Biochemist: Which surface of the target, glutaredoxin from Blochmannia, does this nanobody cover?

Target sequence: MSYDIVIYTKKNCPYCDRAKFFLVEQSLIFKEIVLSDDKSDPAYLEMYNRSKGCVTVPQVFINNNHVGGSDDLLKLGRNRKDLEQLLK

Starting nanobody: QVQLVESGGGSVQAGGSLRLSCAASGNTSSLYRMGWFRQGPGKEREGVASIRLSTGSTYYTDSVKGRFTISQDNAKNTIYLQMNSLKPEDTAMYFCAGVAVLNLNDPSFTVEWYWGRGTQVTVSS

Backbone model:
């Protein structure tokens, strides 16, 4: 199965750590973009644009679909079939 | 606290092999899972392979399946990545990662990620 997962994170972020842990427990490979504390970091603008306005981490994208943050990811994962549909 | 130290990186021609090692030290009894990520020039850091330390269960990104093998030596608190049939697109800084799960009896258990400093793998055609 081929899929693309991107998560935006920052250091010292318990929600980010839990979101990444959830992904590895689902045997899912992901790309991580770690935001710096510098608001001029282009990755901040990228996250903002892709999420249509979100400014907090984590933000998770599965195959170009914005899942949301940690709570949204875990809610999605409570139904493996919903998660599998996004991975297609 | 956990420290992760990678070794085994280097330069090799396409088709060659390398074996990466990652030794864990410190409070290693809390480690739940270890694995490898890699970051190529101008790219995001991406997962490569992971192993659940208690079961030995593994998974891999599709682009390395059949070529890379992750394994562990529990006595040495060390994991390995055997990389065969290397391709130029495998060129990256390879980072060891470890996941500790703490306070399992807490209503919201805590997770802590640890990272090594990385070891460079360069594959020339």
């Amino acid at each position: 199965m081929s899929y693309d997962i991107v998560i935006y994170t920052k250091k010292n972020c318990p929600y980010c750590d839990r979101a990444k842990f959830f992904l590895v427990e689902q045997s899912l490979i992901f790309k991580e973009i770690v935001l710096s504390d510098d608001k001029s970091d282009p990755a901040y603008l990228e996250m903002y644009n892709r999420s249509k306005g979100c400014v907090t981490v984590p933000q998770v994208f599965i195959n170009n679909n914005h899942v949301g943050g940690s709570d949204d990811l875990l809610k999605l994962g409570r139904n493996r079939k919903d998660l599998e549909q996004l991975l297609k | 606290q956990v420290q992760l130290v990678e070794s085994g990186g280097g330069s090799v021609q396409a088709g060659g092999s390398l074996r990466l090692s990652c030794a864990a030290s410190g409070n290693t009894s809390s480690l739940y899972r270890m694995g490898w990520f890699r970051q190529g020039p101008g790219k995001e850091r991406e997962g490569v392979a992971s192993i659940r330390l208690s079961t030995g269960s593994t998974y891999y990104t599709d682009s390395v399946k059949g070529r890379f093998t992750i394994s562990q030596d529990n006595a040495k608190n060390t994991i390995y990545l055997q990389m065969n049939s290397l391709k130029p697109e495998d060129t990256a800084m390879y980072f060891c990662a470890g996941v500790a799960v703490l306070n399992l009896n807490d209503p919201s258990f805590t997770v802590e990620w640890y990272w090594g400093r990385g070891t460079q793998v360069t594959v020339s055609s």

Structural biologist: It covers one face of a helix, including target D17, K20, F21, V24 and E25, plus the following loop and strand. The CDRs lie over the helix, while the framework pairs with the strand. Numbering is sequential along each chain, with no antibody scheme. All structures and binding outcomes here are computed rather than measured.

Biochemist: What does Y32K/Y59R do to the starting design?

Structural biologist: Y32 in CDR1 rests on target F21 and hydrogen-bonds to E25. Y59 in CDR2 lies against target V24, S27 and I29, hydrogen-bonding to the V24 backbone. Computed binding goes down sharply, and no reliable pose emerges. Flexible, charged chains may replace these rings poorly, but neither edit can be blamed individually.

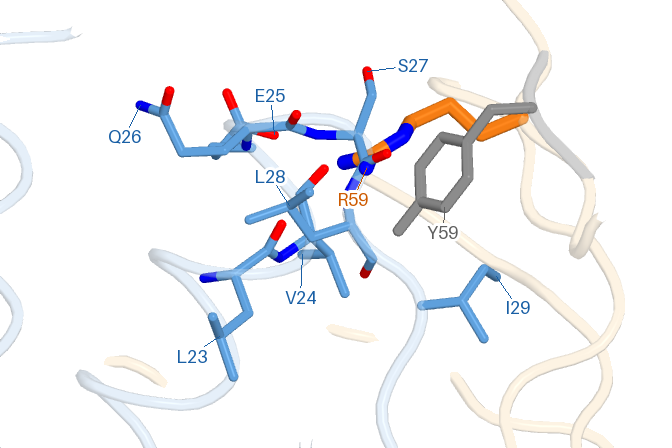
Y59R on the earlier pose near target V24, S27 and I29, with the old side chain gray, the new orange and the target blue. Here and below, any dashes link polar atoms that lie close in one sampled model; the description keeps to bonds found in a majority of the models.

Biochemist: And Y59W, which keeps an aromatic ring?

Structural biologist: It replaces the same tyrosine beside target V24 and I29. The modelled interface deteriorates badly, with no dependable placement. Tryptophan is bulkier and lacks the hydroxyl that probably bonds to the target backbone.

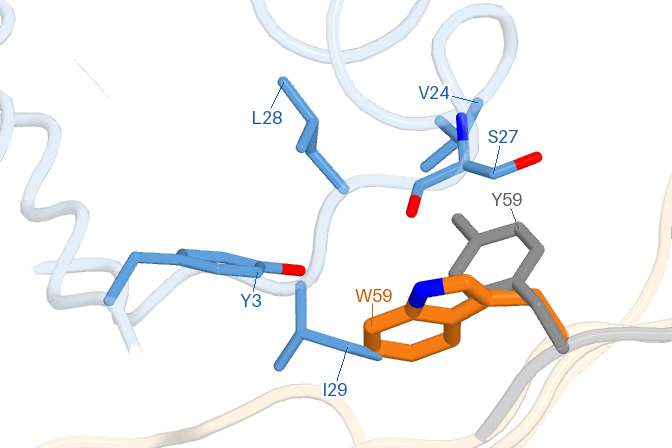
Y59W overlaid on the earlier pose, beside target V24, S27 and I29.

Biochemist: What about W113H in CDR3?

Structural biologist: W113 spans target D17, K20 and V24 and hydrogen-bonds to the D17 backbone. Computed binding goes far down. The pose is uncertain, but histidine is probably too small to cover that stretch.

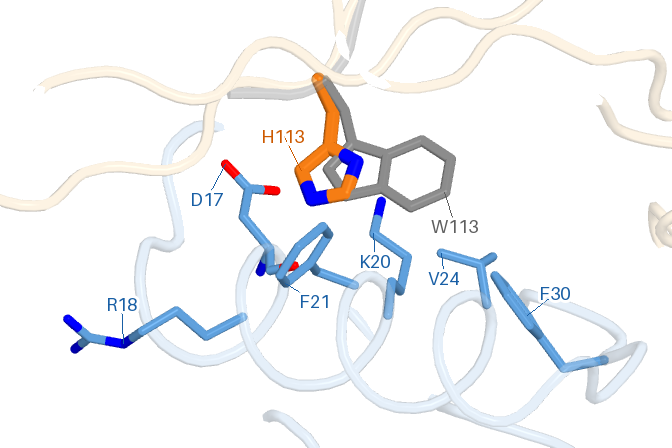
W113H set on the earlier pose, with target D17, K20 and V24.

Biochemist: How does V99P fare?

Structural biologist: V99 is among the CDR3 residues surrounding target F21. The modelled interface deteriorates severely, leaving no trustworthy pose. Proline removes a backbone NH and may distort the base of the loop.

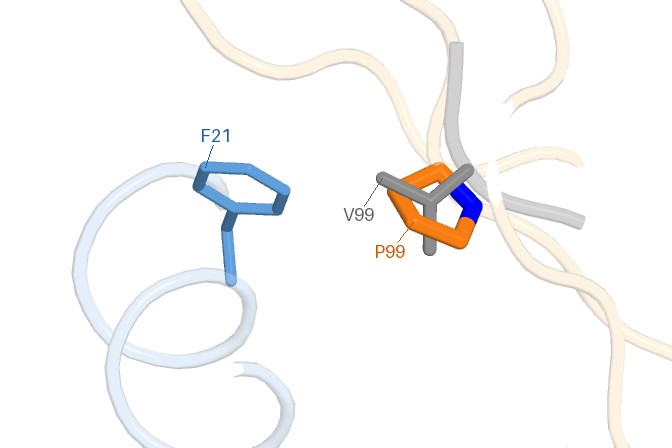
V99P superimposed on the earlier pose, next to target F21.

Biochemist: And T55D?

Structural biologist: T55 in CDR2 has no consistent contact with the target. Computed binding goes up, making this mutant the current lead. D55 has no consistent contact either, so the contacts don't explain the gain.

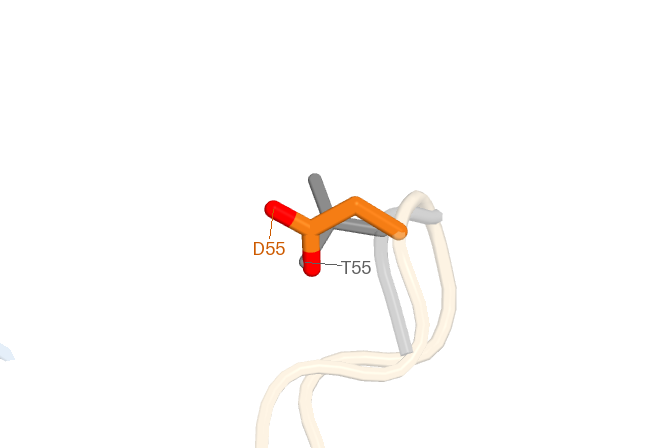
T55D, with no target residue close enough to draw.

Biochemist: With D55 in place, what does V99I/F109E do?

Structural biologist: Both CDR3 residues touch target F21, and in this lead F109 also meets R18, with a backbone hydrogen bond. Computed binding goes down steeply, without a convincing pose. A carboxylate may suit F21 poorly, or isoleucine may crowd it.

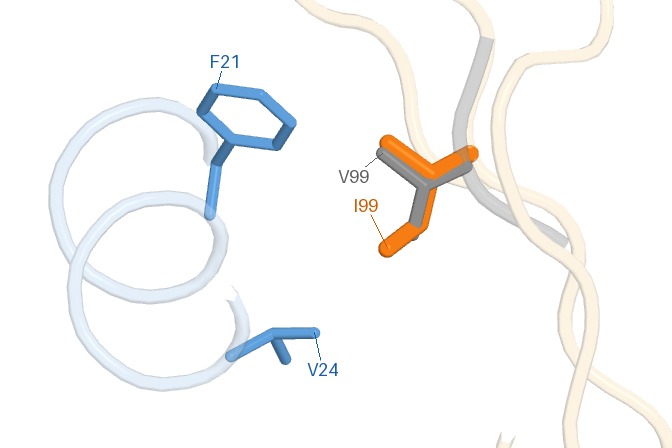
V99I beside target F21 and V24.

Biochemist: What happens with E112F/W113Y?

Structural biologist: E112 in CDR3 only grazes target D17, while W113 keeps its earlier contacts and now reaches target F30 too. The modelled interface deteriorates greatly. No pose is reliable, and this mutant alone can't separate the edits.

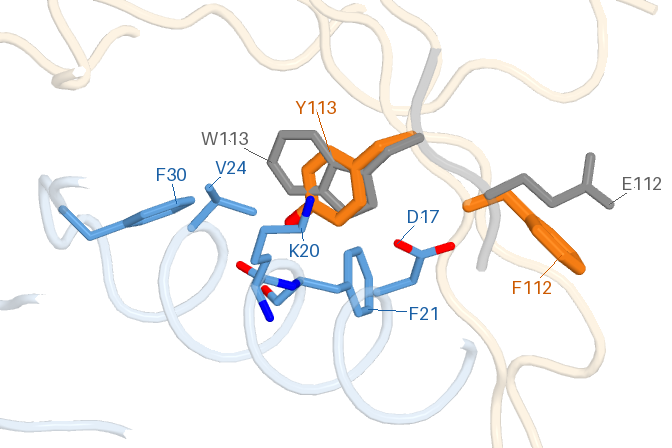
E112F/W113Y on the earlier pose, near target D17, K20, V24 and F30.

Biochemist: And W113Y by itself?

Structural biologist: It replaces the indole covering target D17, K20, V24 and F30. Again computed binding goes far down, with no settled pose, so this edit suffices for a large loss. Tyrosine probably cannot reproduce the indole's breadth and hydrogen-bond geometry.

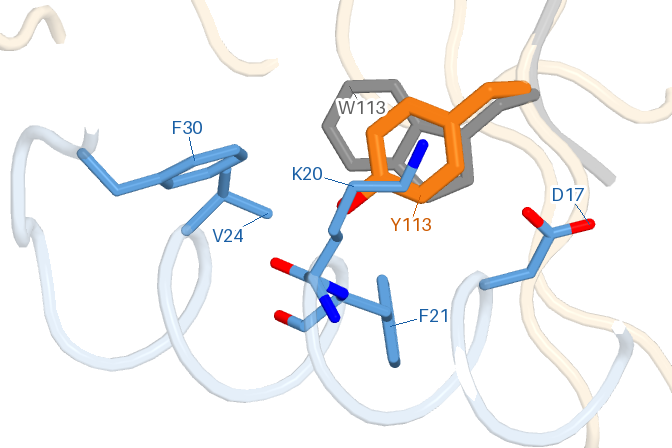
W113Y placed on the earlier pose, among target D17, K20, V24 and F30.

Biochemist: What does Y32L do?

Structural biologist: Y32 contacts target F21 and hydrogen-bonds to E25. The modelled interface deteriorates markedly. Leucine keeps F21 but loses E25, the pose shifts, and binder Y59 loses target V24 and I29. The bond to E25 may help hold the nanobody in register.

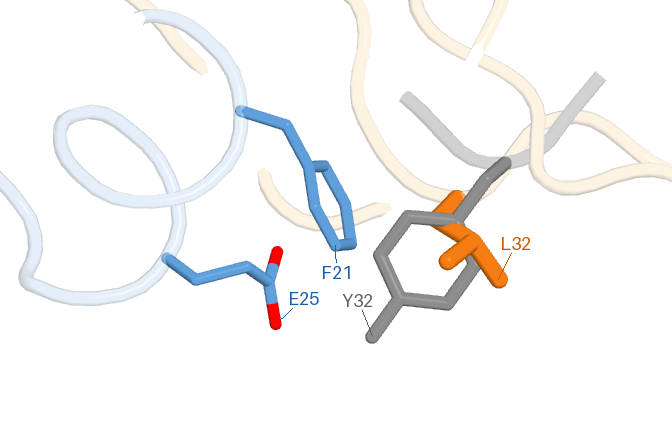
Y32L with target F21 and E25.

Biochemist: How about W113H, now alongside D55?

Structural biologist: The tryptophan here stretches from target D17 across to F30. As before, computed binding goes down heavily and no credible pose appears. D55 apparently cannot compensate for the smaller ring.

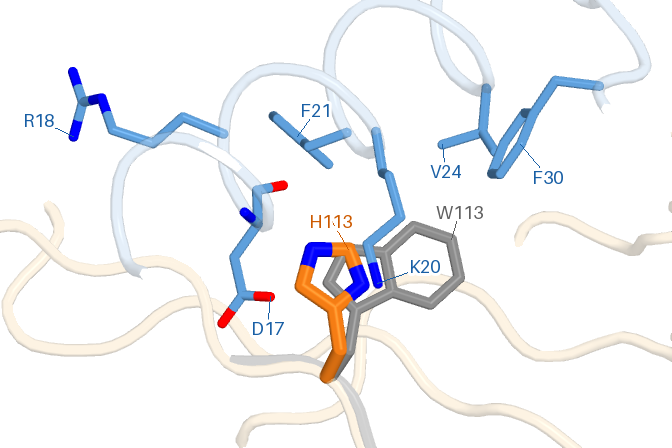
W113H mapped onto the earlier pose, by target D17, K20, V24 and F30.

Biochemist: And V111Y?

Structural biologist: V111 in CDR3 sits against target D17 and F21. The modelled interface deteriorates drastically. The placement is unresolved, though a tyrosine may simply be too large for that space.

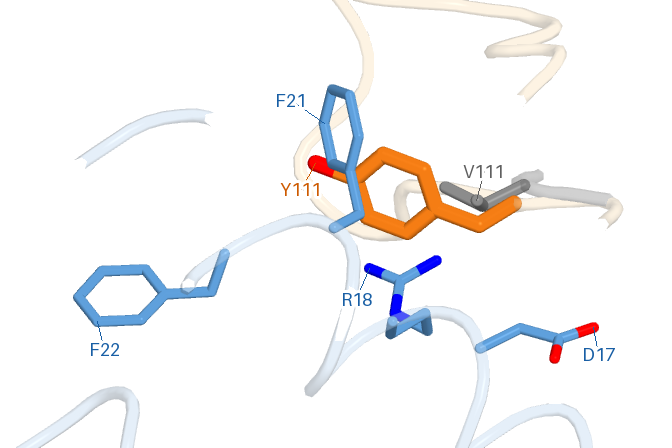
V111Y on the earlier pose, facing target D17, R18 and F21.

Biochemist: What comes of Y59E/V111L?

Structural biologist: Y59 covers target V24, S27 and I29, and V111 meets target D17 and F21. Computed binding goes a long way down, with no firm pose. Glutamate puts charge on a largely nonpolar patch and leucine adds bulk, so either could be responsible.

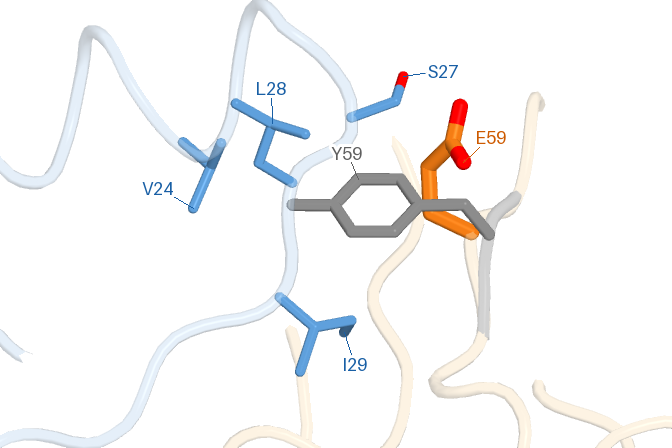
Y59E overlaid on the earlier pose, near target V24, S27 and I29.

Biochemist: What about Y32H?

Structural biologist: This replaces the tyrosine that bridges target F21 and E25. The modelled interface improves, and the current lead becomes Y32H/T55D. Histidine keeps both contacts and the hydrogen bond, which leucine could not. A compact polar ring may fit more comfortably, though the contacts don't reveal why it beats tyrosine.

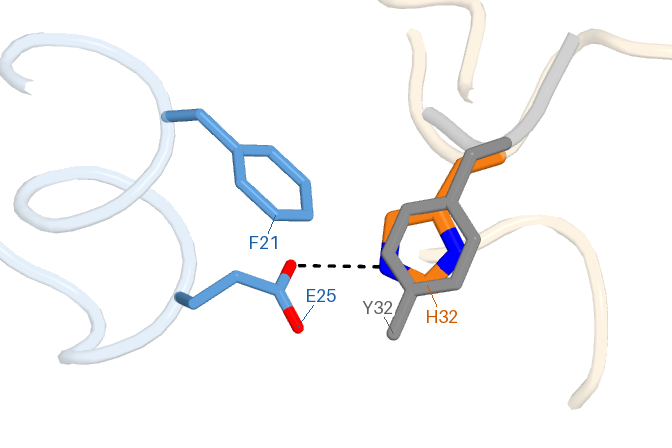
Y32H alongside target F21 and E25.

Biochemist: On that lead, what does R33W do?

Structural biologist: R33 in CDR1 touches target V24 and forms a salt bridge with E25. Computed binding goes down substantially. Tryptophan keeps V24 but loses the bridge. Binder Y59 trades its hydrogen bond to the V24 backbone for one to target S27 and loses L28 and I29, while binder D62 gains a hydrogen bond to target S2. The new bonds apparently don't repay those losses.

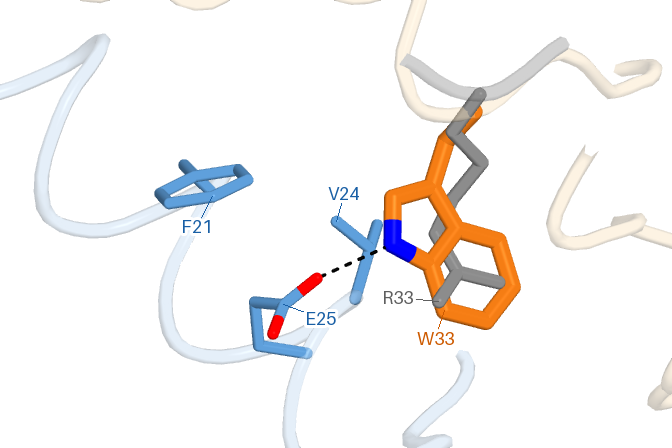
R33W near target F21, V24 and E25.

Biochemist: And H32M/V111A?

Structural biologist: H32 bridges target F21 and E25, while V111 now touches target D17, R18 and F21. The modelled interface deteriorates sharply, and no pose is dependable. Methionine cannot donate the hydrogen bond and alanine may leave a gap, but their effects aren't separated.

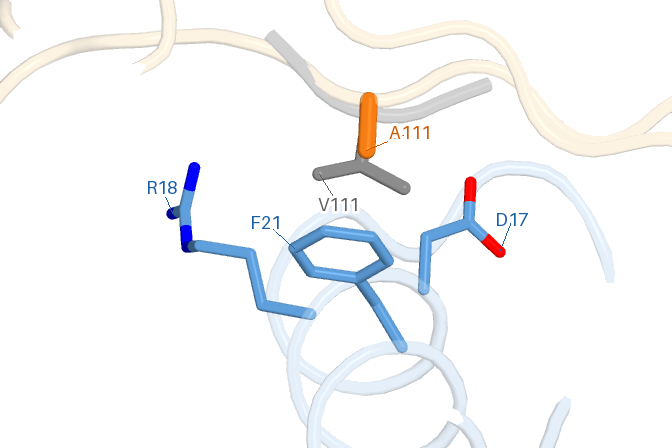
V111A set on the earlier pose, with target D17, R18 and F21.

Biochemist: How does H32T/R52F turn out?

Structural biologist: H32 contacts target F21 and E25, and R52 in CDR2 just brushes E25. Computed binding goes far down, leaving the pose undetermined. Threonine may be too short to bridge the pair, or losing a positive charge near E25 may matter.

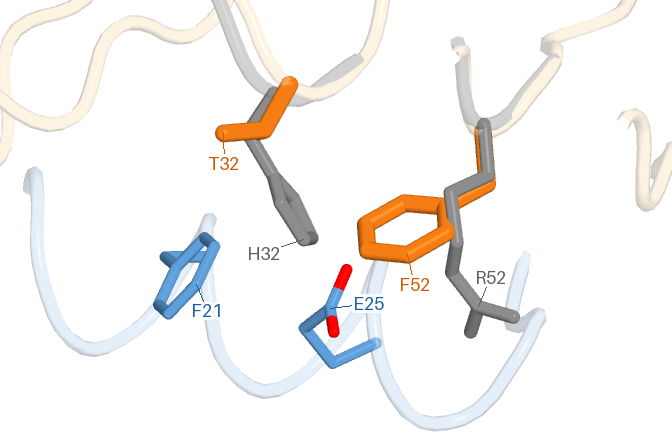
H32T/R52F superimposed on the earlier pose, beside target F21 and E25.

Biochemist: And W113Y with H32 present?

Structural biologist: W113 still covers target D17, K20, V24 and F30 and bonds to the D17 backbone. Once more the modelled interface deteriorates severely, with no reliable pose. The preference for an indole seems to persist across these backgrounds.

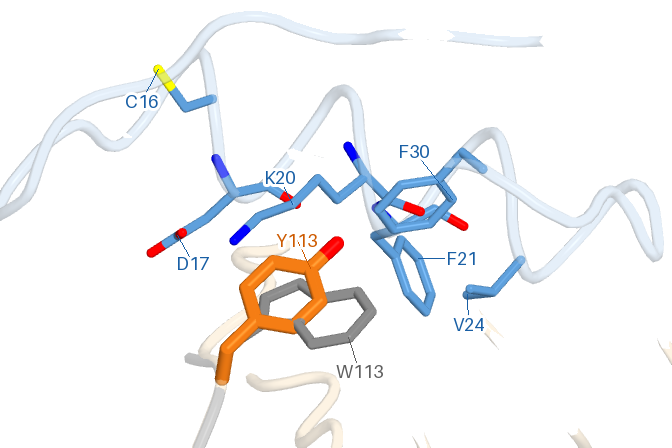
W113Y on the earlier pose, against target D17, K20, V24 and F30.

Biochemist: What does F109W/E112T do?

Structural biologist: In the current lead F109 touches target F21, and E112 only skims target D17. Computed binding goes up, and both edits are kept. W109 covers target R18 as well as F21, while T112 still just skims D17. The larger ring may pack better, or removing a negative charge near D17 may help, but neither edit is isolated.

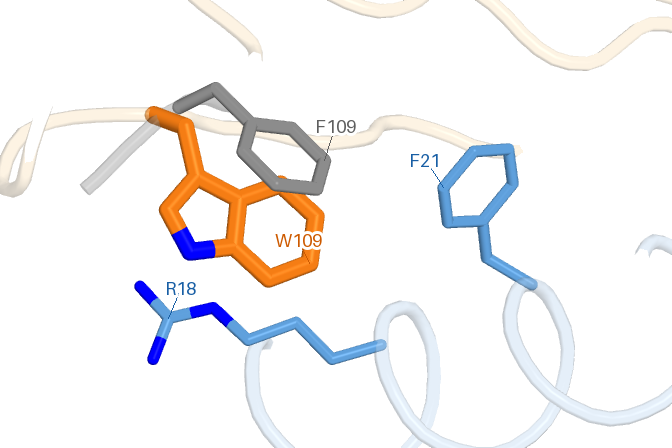
F109W with target R18 and F21.

Biochemist: Which design is best overall?

Structural biologist: That mutant, carrying Y32H/T55D/F109W/E112T. Its predicted binding is far better than the start's, and its interface is modelled with confidence.

Final nanobody: QVQLVESGGGSVQAGGSLRLSCAASGNTSSLHRMGWFRQGPGKEREGVASIRLSDGSTYYTDSVKGRFTISQDNAKNTIYLQMNSLKPEDTAMYFCAGVAVLNLNDPSWTVTWYWGRGTQVTVSS

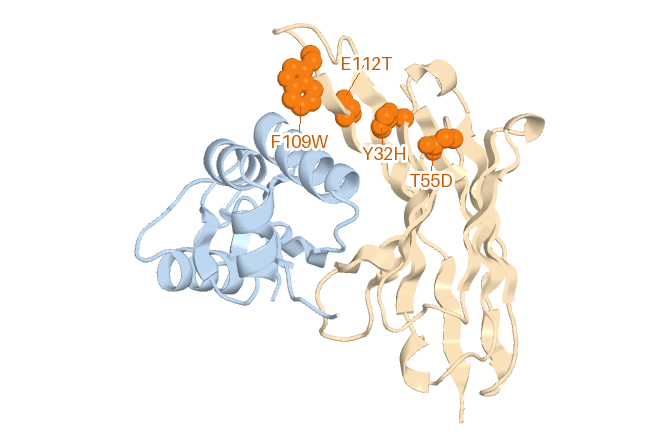
The final complex, with the target pale blue, the binder pale orange and side chains changed from the start as orange spheres.

Biochemist: So what does this target want from a binder?

Structural biologist: The predictions favor a nonpolar cluster around target F21, supplied by binder V99, V101, L104, W109 and V111. For target E25, they favor a hydrogen-bonding ring at binder position 32, preferably histidine, and a salt bridge from R33. Binder W113 and Y59 each combine broad packing with a hydrogen bond to the target backbone, and no replacement tried is tolerated. Framework R45 and G47 pair with the backbone of target E32 and F30, with R45 adding a salt bridge, though neither is varied here.

D55 is favored for unexplained reasons, and W109 and T112 as a pair. The predictions argue against smaller rings at binder 113, proline at 99, a large ring at 111, replacing Y59, and giving up either polar link to target E25.